The target is thioredoxin, a bacterial protein, and the binder is an 87-residue minibinder.

Target sequence: MASQDVLILDAKTFDLEITKKGGGPLLVDFWAEWCGPCRIMGPIVDKVAARFKGTARVGKVDVDENQALAARYAVVSIPTLLLFKDGQVVEHLVGTTTEENLVRLIEQHNS
Starting binder sequence: GMEAAIEEMEEEAEELEERGLSGEDLLREFVKYLREFWEENEELAEYVRENYGEGELGFEQAQSNFQFFARRNKGSFKERVRAFFNQ

The predicted pose of the binder on its target:
């Protein structure tokens, strides 16, 4: 269950968030229910969303429900996390990662 | 070697389809088979270790990548199994 601080994104809401001005970086977690390692990322993504509330955004994209969106960003394995700044991918992480690494990467682009 | 492992996986894929399995049921049953085969077959175990990592996490990543591939690619299930593991 995603926290209230995590955006549930589909193609429409993703496009709205990417074009939004002044929202800060957007971290997007590409996942699916059948993905074992994605379970590791869920709680981590929740913590990051809470930590950066008001300064960065965090969203999740279910790749089964959003195949075209995953294809648009060349997502070929999950979990994959993309960090967007000003509509552009600035970080691309394949596989699991840590809260500390995500915090570091978001802070590097939060200016 | 790994070709023989792929042929075994293809045979299981074919058997599951002949049982009438499709969609989510097919993938679920194949992944159950894949775990058992991974535990028994040295070539598949080495493939998983080299490409996805040691132990349980390595296997889970491999099956997740397989499912991602299989759900998005065309062809018979047997063909998709070969295509994935032949990379």
């Amino acid at each position: 269950m995603a926290s209230q601080d995590v955006l549930i994104l589909d193609a429409k809401t993703f496009d709205l968030e990417i074009t939004k001005k002044g929202g800060g970086p957007l971290l997007v977690d590409f996942w699916a229910e059948w993905c074992g390692p994605c379970r590791i990322m869920g709680p981590i993504v929740d913590k990051v969303a809470a930590r950066f509330k008001g300064t960065a955004r965090v969203g999740k994209v279910d790749v089964d429900e959003n195949q075209a969106l995953a294809a648009r960003y060349a997502v070929v394995s999950i979990p994959t996390l993309l960090l967007f700044k000003d509509g552009q991918v600035v970080e691309h992480l394949v596989g699991t990662t840590t809260e500390e690494n995500l915090v570091r990467l978001i802070e590097q682009h939060n200016s | 070697g790994m070709e023989a492992a792929i042929e075994e996986m293809e045979e299981e894929a074919e058997e599951l389809e002949e049982r009438g399995l499709s969609g989510e049921d097919l993938l679920r049953e194949f992944v159950k088979y894949l775990r058992e085969f991974w535990e028994e077959n040295e070539e598949l175990a080495e493939y998983v270790r080299e490409n996805y990592g040691e132990g349980e996490l390595g296997f889970e990543q491999a099956q997740s990548n397989f499912q991602f591939f299989a759900r998005r690619n065309k062809g018979s299930f047997k063909e998709r199994v070969r295509a994935f593991f032949n990379q």

Every structure and every gain or loss in binding described here is computed, not measured at the bench, so each is a prediction.

Our model suggests that Asn65→Asp strongly hinders recognition of the target. Residue 65 lies on the binder's helix 4, where the starting Asn65 only grazes target residues Ser77 and Ile78. With Asp65, the model cannot settle on a reliable placement, so there are no new contacts to compare. The mutation adds a negative charge, which may be unwelcome here, but the contacts do not show why. The starting design remains the incumbent.

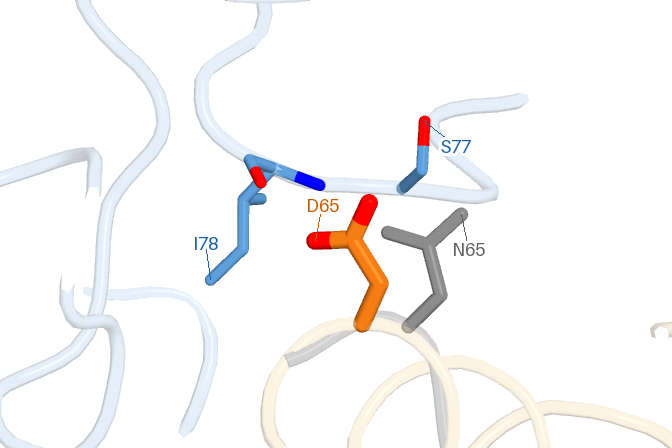
Close-up of Asn65→Asp beside target residues Ser77 and Ile78, with the old side chain in gray, the new one in orange and the target in blue. Each close-up shows one of several predicted models, with close polar atoms joined by dashes; the text follows the consensus of the predictions, so the two can differ.

Binding by the Glu54→Asp, Gln61→Glu, Arg72→Thr, Ala83→Glu variant is predicted to trail far behind that of the incumbent. Two positions matter at the interface, both on helix 4: Gln61 rests against the target's Pro37 and hydrogen-bonds to the backbone of Ile78, while Arg72 lies along the target's Gln67. Glu54, in a loop, and Ala83, on helix 5, make no lasting contact. The mutant has no dependable pose. All four mutations arrive together, so the loss cannot be assigned to one, and the incumbent stays.

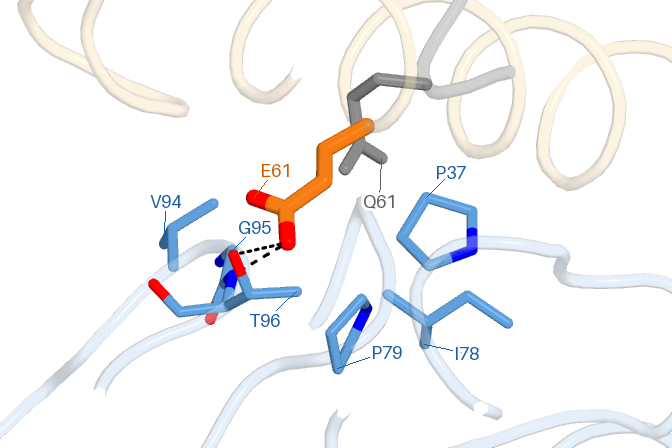
Close-up of Gln61→Glu near target residues Pro37, Ile78, Pro79, Val94, Gly95 and Thr96.

If Val31→Ala is made, the binder is expected to bind the target better. Residue 31 is on helix 2 and touches nothing on the target before or after. The changes appear on helix 4 instead: Ser64 now hydrogen-bonds to the backbone of the target's Ile78, having given up Cys35 and the backbone of Gly36, and Gln63 loses its hydrogen bond to the backbone of Trp34. More contacts go than come, so they do not explain the gain. Ala31 is carried forward in the new incumbent.

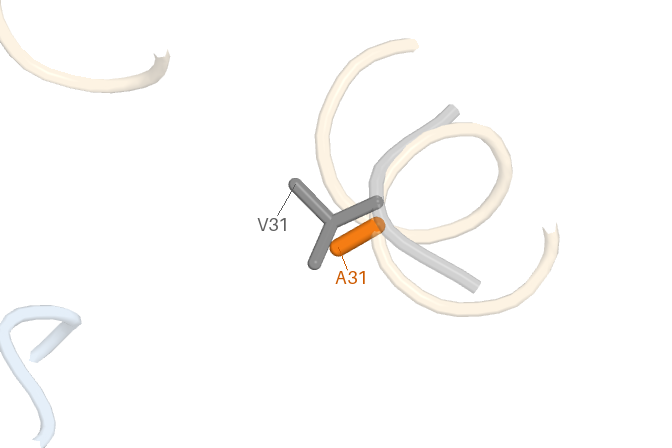
Close-up of Val31→Ala, with no target residue near enough to be drawn.

Modeling suggests that, upon Ala62→Phe, Asn65→Asp and Phe68→Tyr, the binder retains its affinity for the target. All three residues are on helix 4. Phe62 touches nothing, as Ala62 did. Asp65 gains a hydrogen bond to the target's Ser77. Tyr68 keeps Phe68's place against Trp34, Val63, Val75, Val76 and Ile78, loses Ser77, and adds a hydrogen bond to the backbone of Val75. Leu57 meanwhile loses Pro37, and these gains and losses may offset one another. The incumbent is unchanged.

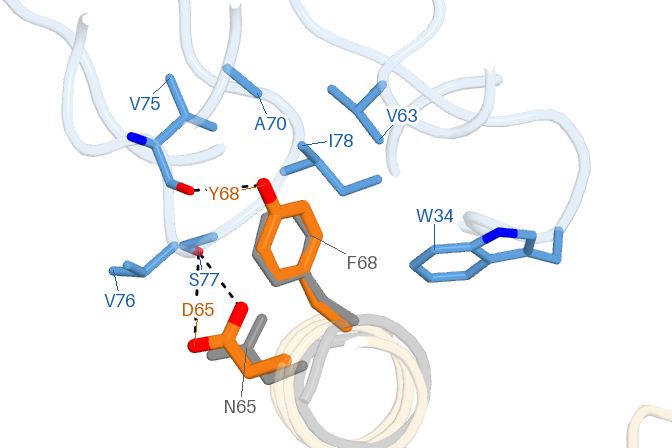
Close-up of Phe68→Tyr and Asn65→Asp among target residues Trp34, Val63, Ala70, Val75, Val76, Ser77 and Ile78.

The binder bearing Leu57→Val, Glu60→Arg and Gln67→Glu is predicted to engage the target much less tightly than the incumbent does. On helix 4, Leu57 and Glu60 both sit against the target's Pro37, and Gln67 covers Trp34. The mutant's pose is too uncertain to say what replaces them. Two of the mutations reverse or add charge, a plausible source of trouble, but the trio is not separated. The incumbent stands.

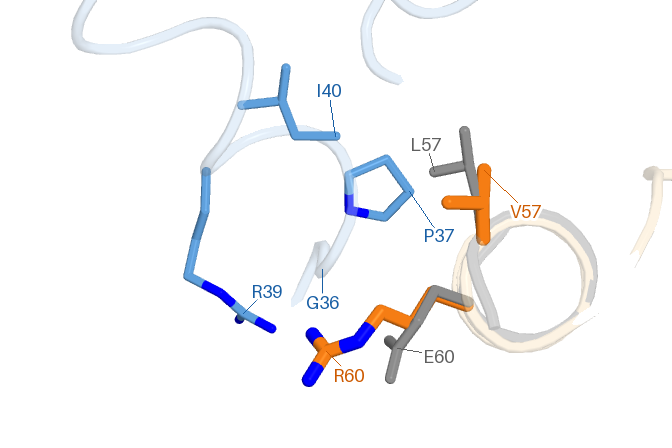
Close-up of Leu57→Val and Glu60→Arg, laid onto the earlier design's pose, near target residues Gly36, Pro37, Arg39 and Ile40.

The complex formed by the target and the binder bearing Glu8→Ala, Asn51→Arg and Asn65→Asp is likely tighter than with the incumbent. Residues 8 (helix 1) and 51 (helix 3) touch no target residue in either version. Asp65 replaces a glancing contact with a hydrogen bond to the target's Ser77, while Phe68 lets go of Ser77. That hydrogen bond may help, though the three mutations are not tested apart. All three join Ala31 in the new incumbent.

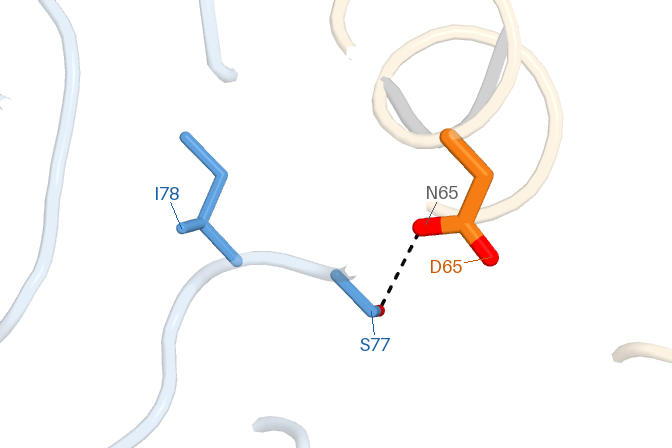
Close-up of Asn65→Asp beside target residues Ser77 and Ile78.

Our model suggests that Phe68→Tyr, alone, does not noticeably affect recognition of the target. Tyr68 keeps every contact of Phe68, with Trp34, Val63, Val75, Val76 and Ile78, and its hydroxyl brings a hydrogen bond to the backbone of Val75. Arg72 also gains a salt bridge with the target's Asp64. Retaining the aromatic ring probably explains why the swap is tolerated, but the added polar contacts yield no clear gain. Phe68 stays in the incumbent.

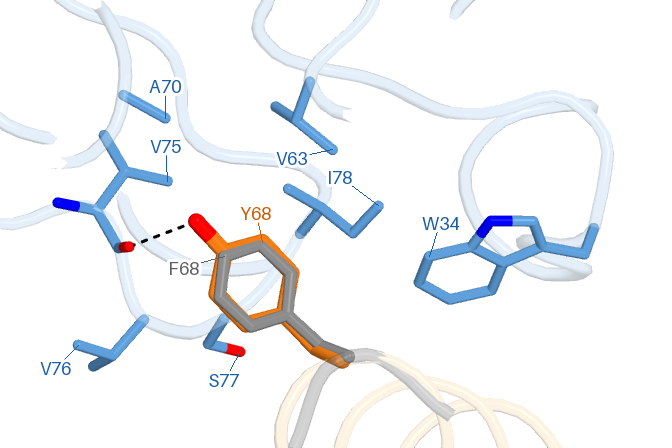
Close-up of Phe68→Tyr among target residues Trp34, Val63, Ala70, Val75, Val76, Ser77 and Ile78.

Binding by the Leu16→Ala, Leu57→Asn, Gln67→His variant is predicted to trail far behind that of the incumbent. Leu16, on helix 1, never meets the target. Asn57 loses Leu57's contact with Pro37, His67 still covers Trp34, and Ser64 drops its hydrogen bond to the backbone of Ile78. Trading a greasy side chain for a polar one beside proline may contribute, but the mutations come as a set. The incumbent is kept.

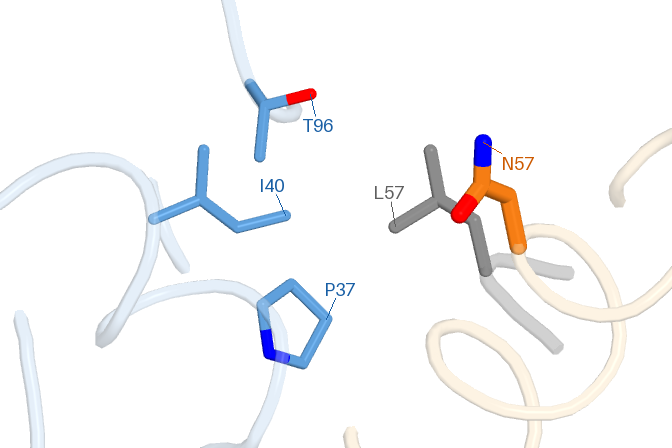
Close-up of Leu57→Asn near target residues Pro37, Ile40 and Thr96.

If Glu60→Ser, Gln61→Tyr, Arg71→Ile and Arg72→Thr are made, the binder is expected to bind the target much worse. In the incumbent, Glu60 and Gln61 meet the target's Pro37, Gln61 also hydrogen-bonds to the backbone of Ile78, Arg71 lies against Trp34, and Arg72 hydrogen-bonds to the backbone of Val63. The mutant has no trustworthy pose. Removing two positive charges may hurt, though no single mutation can be blamed. The incumbent remains.

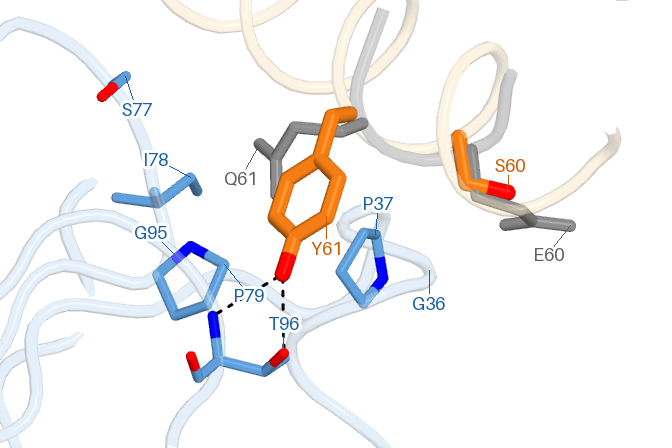
Close-up of Gln61→Tyr and Glu60→Ser near target residues Gly36, Pro37, Ser77, Ile78, Pro79, Gly95 and Thr96.

Modeling suggests that, upon Ala62→Phe, the binder retains its affinity for the target. Although residue 62 is on helix 4, neither Ala62 nor the much larger Phe62 reaches the target, and no other contact changes. A side chain that stays clear of the target has little to add or spoil there, which fits the result. Ala62 stays in the incumbent.

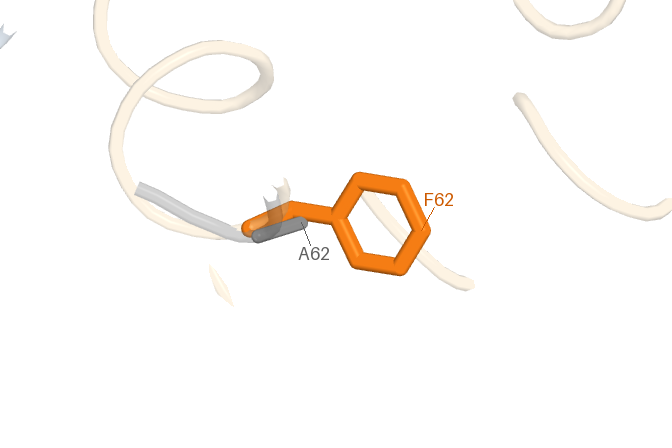
Close-up of Ala62→Phe, with no target residue near enough to be drawn.

The binder bearing Leu57→Ser, Glu60→His and Arg72→Leu is predicted to engage the target much less tightly than the incumbent does. His60 still meets Pro37, but Ser57 does not, and Gln61 also leaves that proline. Leu72, with no polar group to offer, cannot replace Arg72's hydrogen bond to the backbone of Val63. Ser64 gains Pro37 and Phe68 regains Ser77, evidently too little to compensate. The incumbent holds.

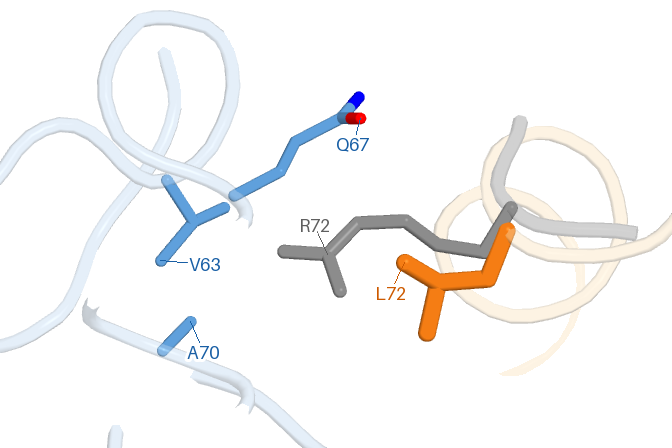
Close-up of Arg72→Leu near target residues Val63, Gln67 and Ala70.

The complex formed by the target and the binder bearing Glu60→Met, Gln61→Ile, Ser64→Trp and Phe68→Trp is likely much looser than with the incumbent. The originals include two hydrogen bonds to the backbone of Ile78, from Gln61 and Ser64, and Phe68's broad contact with Trp34, Val63, Val75, Val76 and Ile78. The mutant's pose is unresolved. Two bulky tryptophans may be too large for the space, but the set cannot be untangled. The incumbent is unchanged.

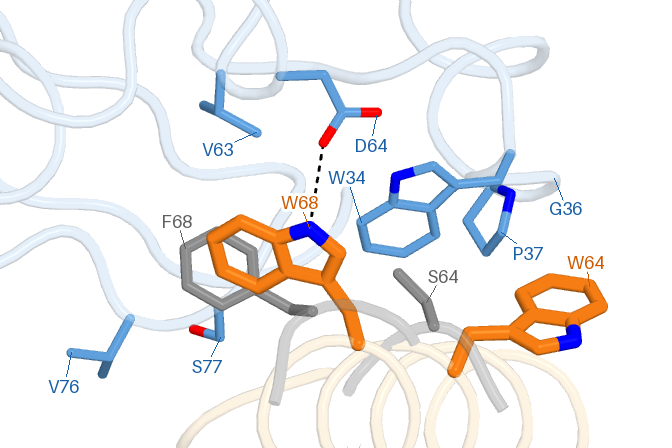
Close-up of Phe68→Trp and Ser64→Trp near target residues Trp34, Gly36, Pro37, Val63, Asp64, Val76 and Ser77.

Our model suggests that Gln61→Met, Gln67→Glu, Arg71→Glu and Arg72→Lys together strongly hinder recognition of the target. Gln67 and Arg71 both lie against Trp34 in the incumbent; Gln61 serves Pro37 and Ile78, and Arg72 the backbone of Val63. No firm pose emerges for the mutant. Two new negative charges, one replacing a positive one, may weigh against it, close as they are to the target's Asp64. The incumbent stays.

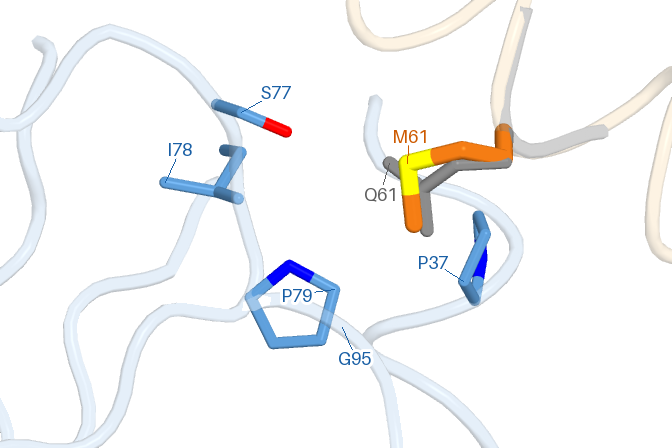
Close-up of Gln61→Met, laid onto the earlier design's pose, near target residues Pro37, Ser77, Ile78, Pro79 and Gly95.

Binding by the Glu60→Asp variant is predicted to resemble that of the incumbent. Asp60 keeps the negative charge, is one carbon shorter, and still meets the target's Pro37. Leu57 loses its own contact with that proline, yet the prediction hardly moves. The likeness of the two side chains probably accounts for this. Glu60 is retained.

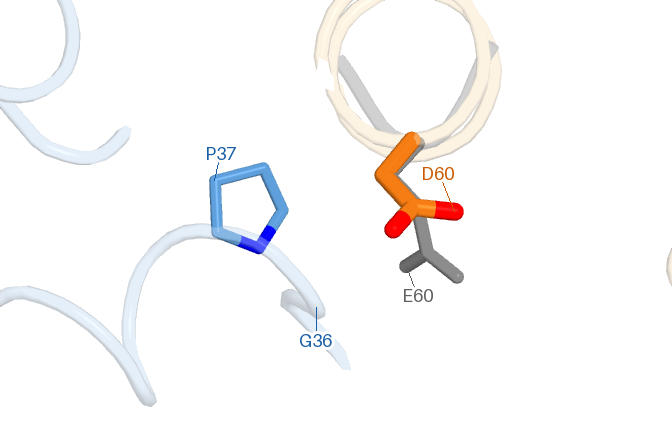
Close-up of Glu60→Asp beside target residues Gly36 and Pro37.

If Leu57→Gln, Arg71→Asn and Arg72→Val are made, the binder is expected to bind the target much worse. The incumbent's Leu57 meets Pro37, Arg71 covers Trp34, and Arg72 hydrogen-bonds to the backbone of Val63. The mutant's placement is unreliable, so the fate of each contact is unknown. Both arginines lose their charge, a likely but unisolated factor. The incumbent stands.

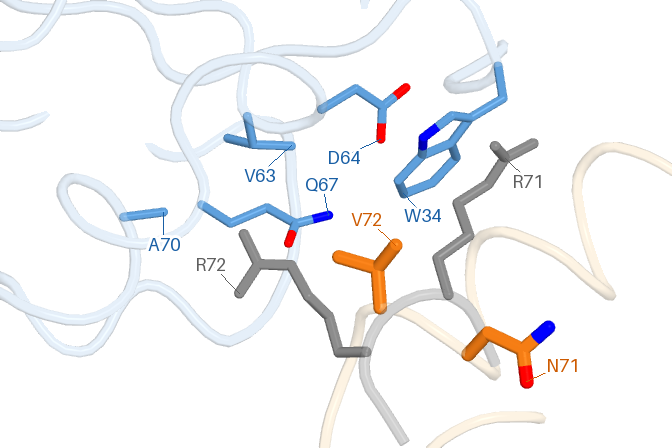
Close-up of Arg72→Val and Arg71→Asn near target residues Trp34, Val63, Asp64, Gln67 and Ala70.

Modeling suggests that, upon Leu57→Ala, Glu60→Leu, Asp65→Glu and Arg71→Met, the binder loses much of its affinity for the target. Leu57 and Glu60 share Pro37, Asp65 hydrogen-bonds to Ser77, and Arg71 lies over Trp34. Again the model finds no dependable pose. Ala57 is smaller than leucine and may cover less of the proline, but four mutations act at once. The incumbent is kept.

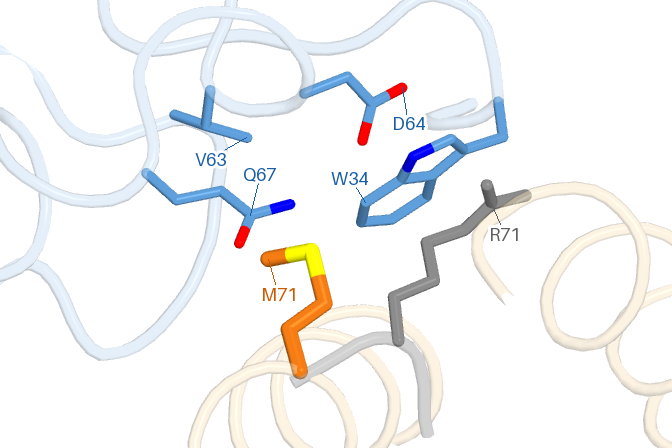
Close-up of Arg71→Met near target residues Trp34, Val63, Asp64 and Gln67.

The binder bearing Glu60→Thr, Arg71→His and Arg72→Lys is predicted to engage the target much less tightly than the incumbent does. His71 still covers Trp34, but Thr60 only brushes Pro37, and Lys72 swaps the hydrogen bond to Val63's backbone for a faint contact with Val76. Leu57 and Gln61 leave Pro37 as Ser64 arrives. The weakened hold on Pro37 and Val63 may explain the loss. The incumbent remains.

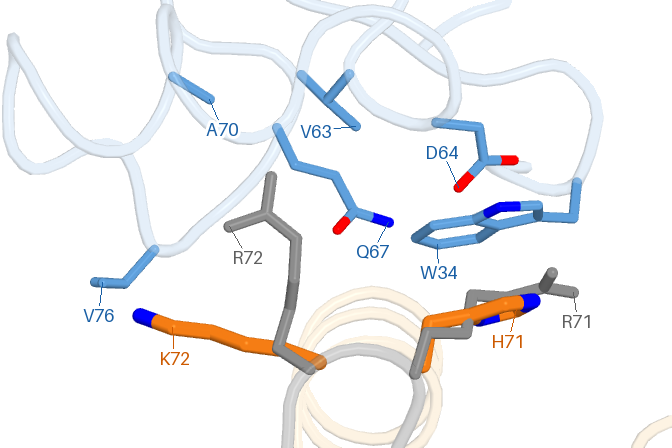
Close-up of Arg71→His and Arg72→Lys near target residues Trp34, Val63, Asp64, Gln67, Ala70 and Val76.

The complex formed by the target and the binder bearing Gly58→Ala, Ala62→Phe, Phe68→Tyr and Phe77→Leu is likely tighter than with the incumbent. Tyr68 keeps Phe68's contacts and adds the hydrogen bond to Val75's backbone. Residues 58 and 62, on helix 4, and 77, on helix 5, touch nothing on the target. Phe62 and Tyr68 each made little difference alone, so the gain may come from the other two mutations or from the combination; the contacts do not decide. All four are carried forward.

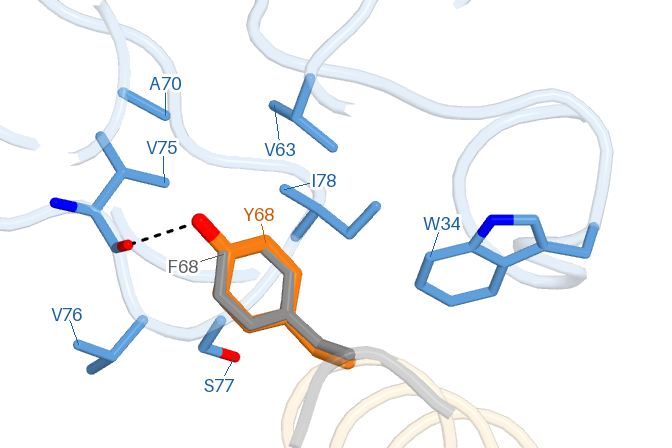
Close-up of Phe68→Tyr among target residues Trp34, Val63, Ala70, Val75, Val76, Ser77 and Ile78.

This last mutant is the best design overall, predicted to bind far better than the starting one. It carries Glu8→Ala, Val31→Ala, Asn51→Arg, Gly58→Ala, Ala62→Phe, Asn65→Asp, Phe68→Tyr and Phe77→Leu.

Final binder sequence: GMEAAIEAMEEEAEELEERGLSGEDLLREFAKYLREFWEENEELAEYVRERYGEGELAFEQFQSDFQYFARRNKGSLKERVRAFFNQ

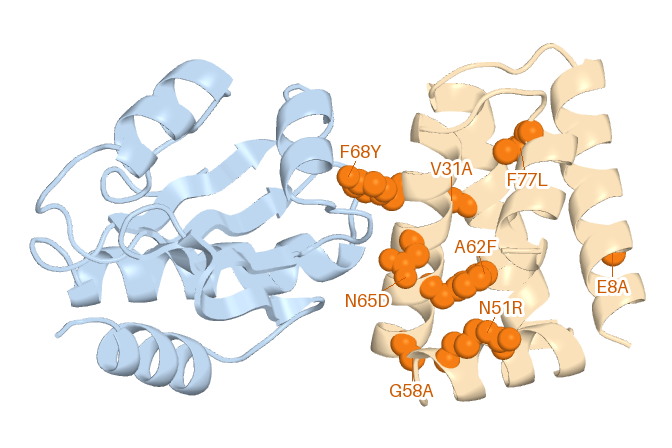
The whole final complex, with the target in pale blue, the binder in pale orange and the side chains that differ from the start as orange spheres.

The predictions favor a binder that meets thioredoxin through one face of helix 4. At position 68 they favor an aromatic ring, Phe or Tyr, among the target's Trp34, Val63, Val75, Val76 and Ile78; Trp appears only in a failed group. Near Pro37, they favor greasy Leu57 and an acid at 60, where Asp serves about as well as Glu. Gln61 and Ser64 suit the backbone of Ile78, Gln67 and Arg71 suit Trp34, and Arg72 suits Val63 and Asp64. Replacements for Leu57, Gln61, Gln67, Arg71 and Arg72 all fared much worse, but always in groups, so caution about these positions is better supported than blame for any one mutation. His at 67 or 71 kept Trp34 and still sat in losing mutants, so keeping a contact is no guarantee.

Asp65 depends on its setting: much worse alone in the starting design, it is acceptable in mutants that already have Ala31, where it reaches Ser77. Residues away from the target also deserve attention, since Val31→Ala alone brought a predicted gain without touching it. What the predictions advise against is changing several helix 4 contact residues at once, especially by removing the arginines' positive charge.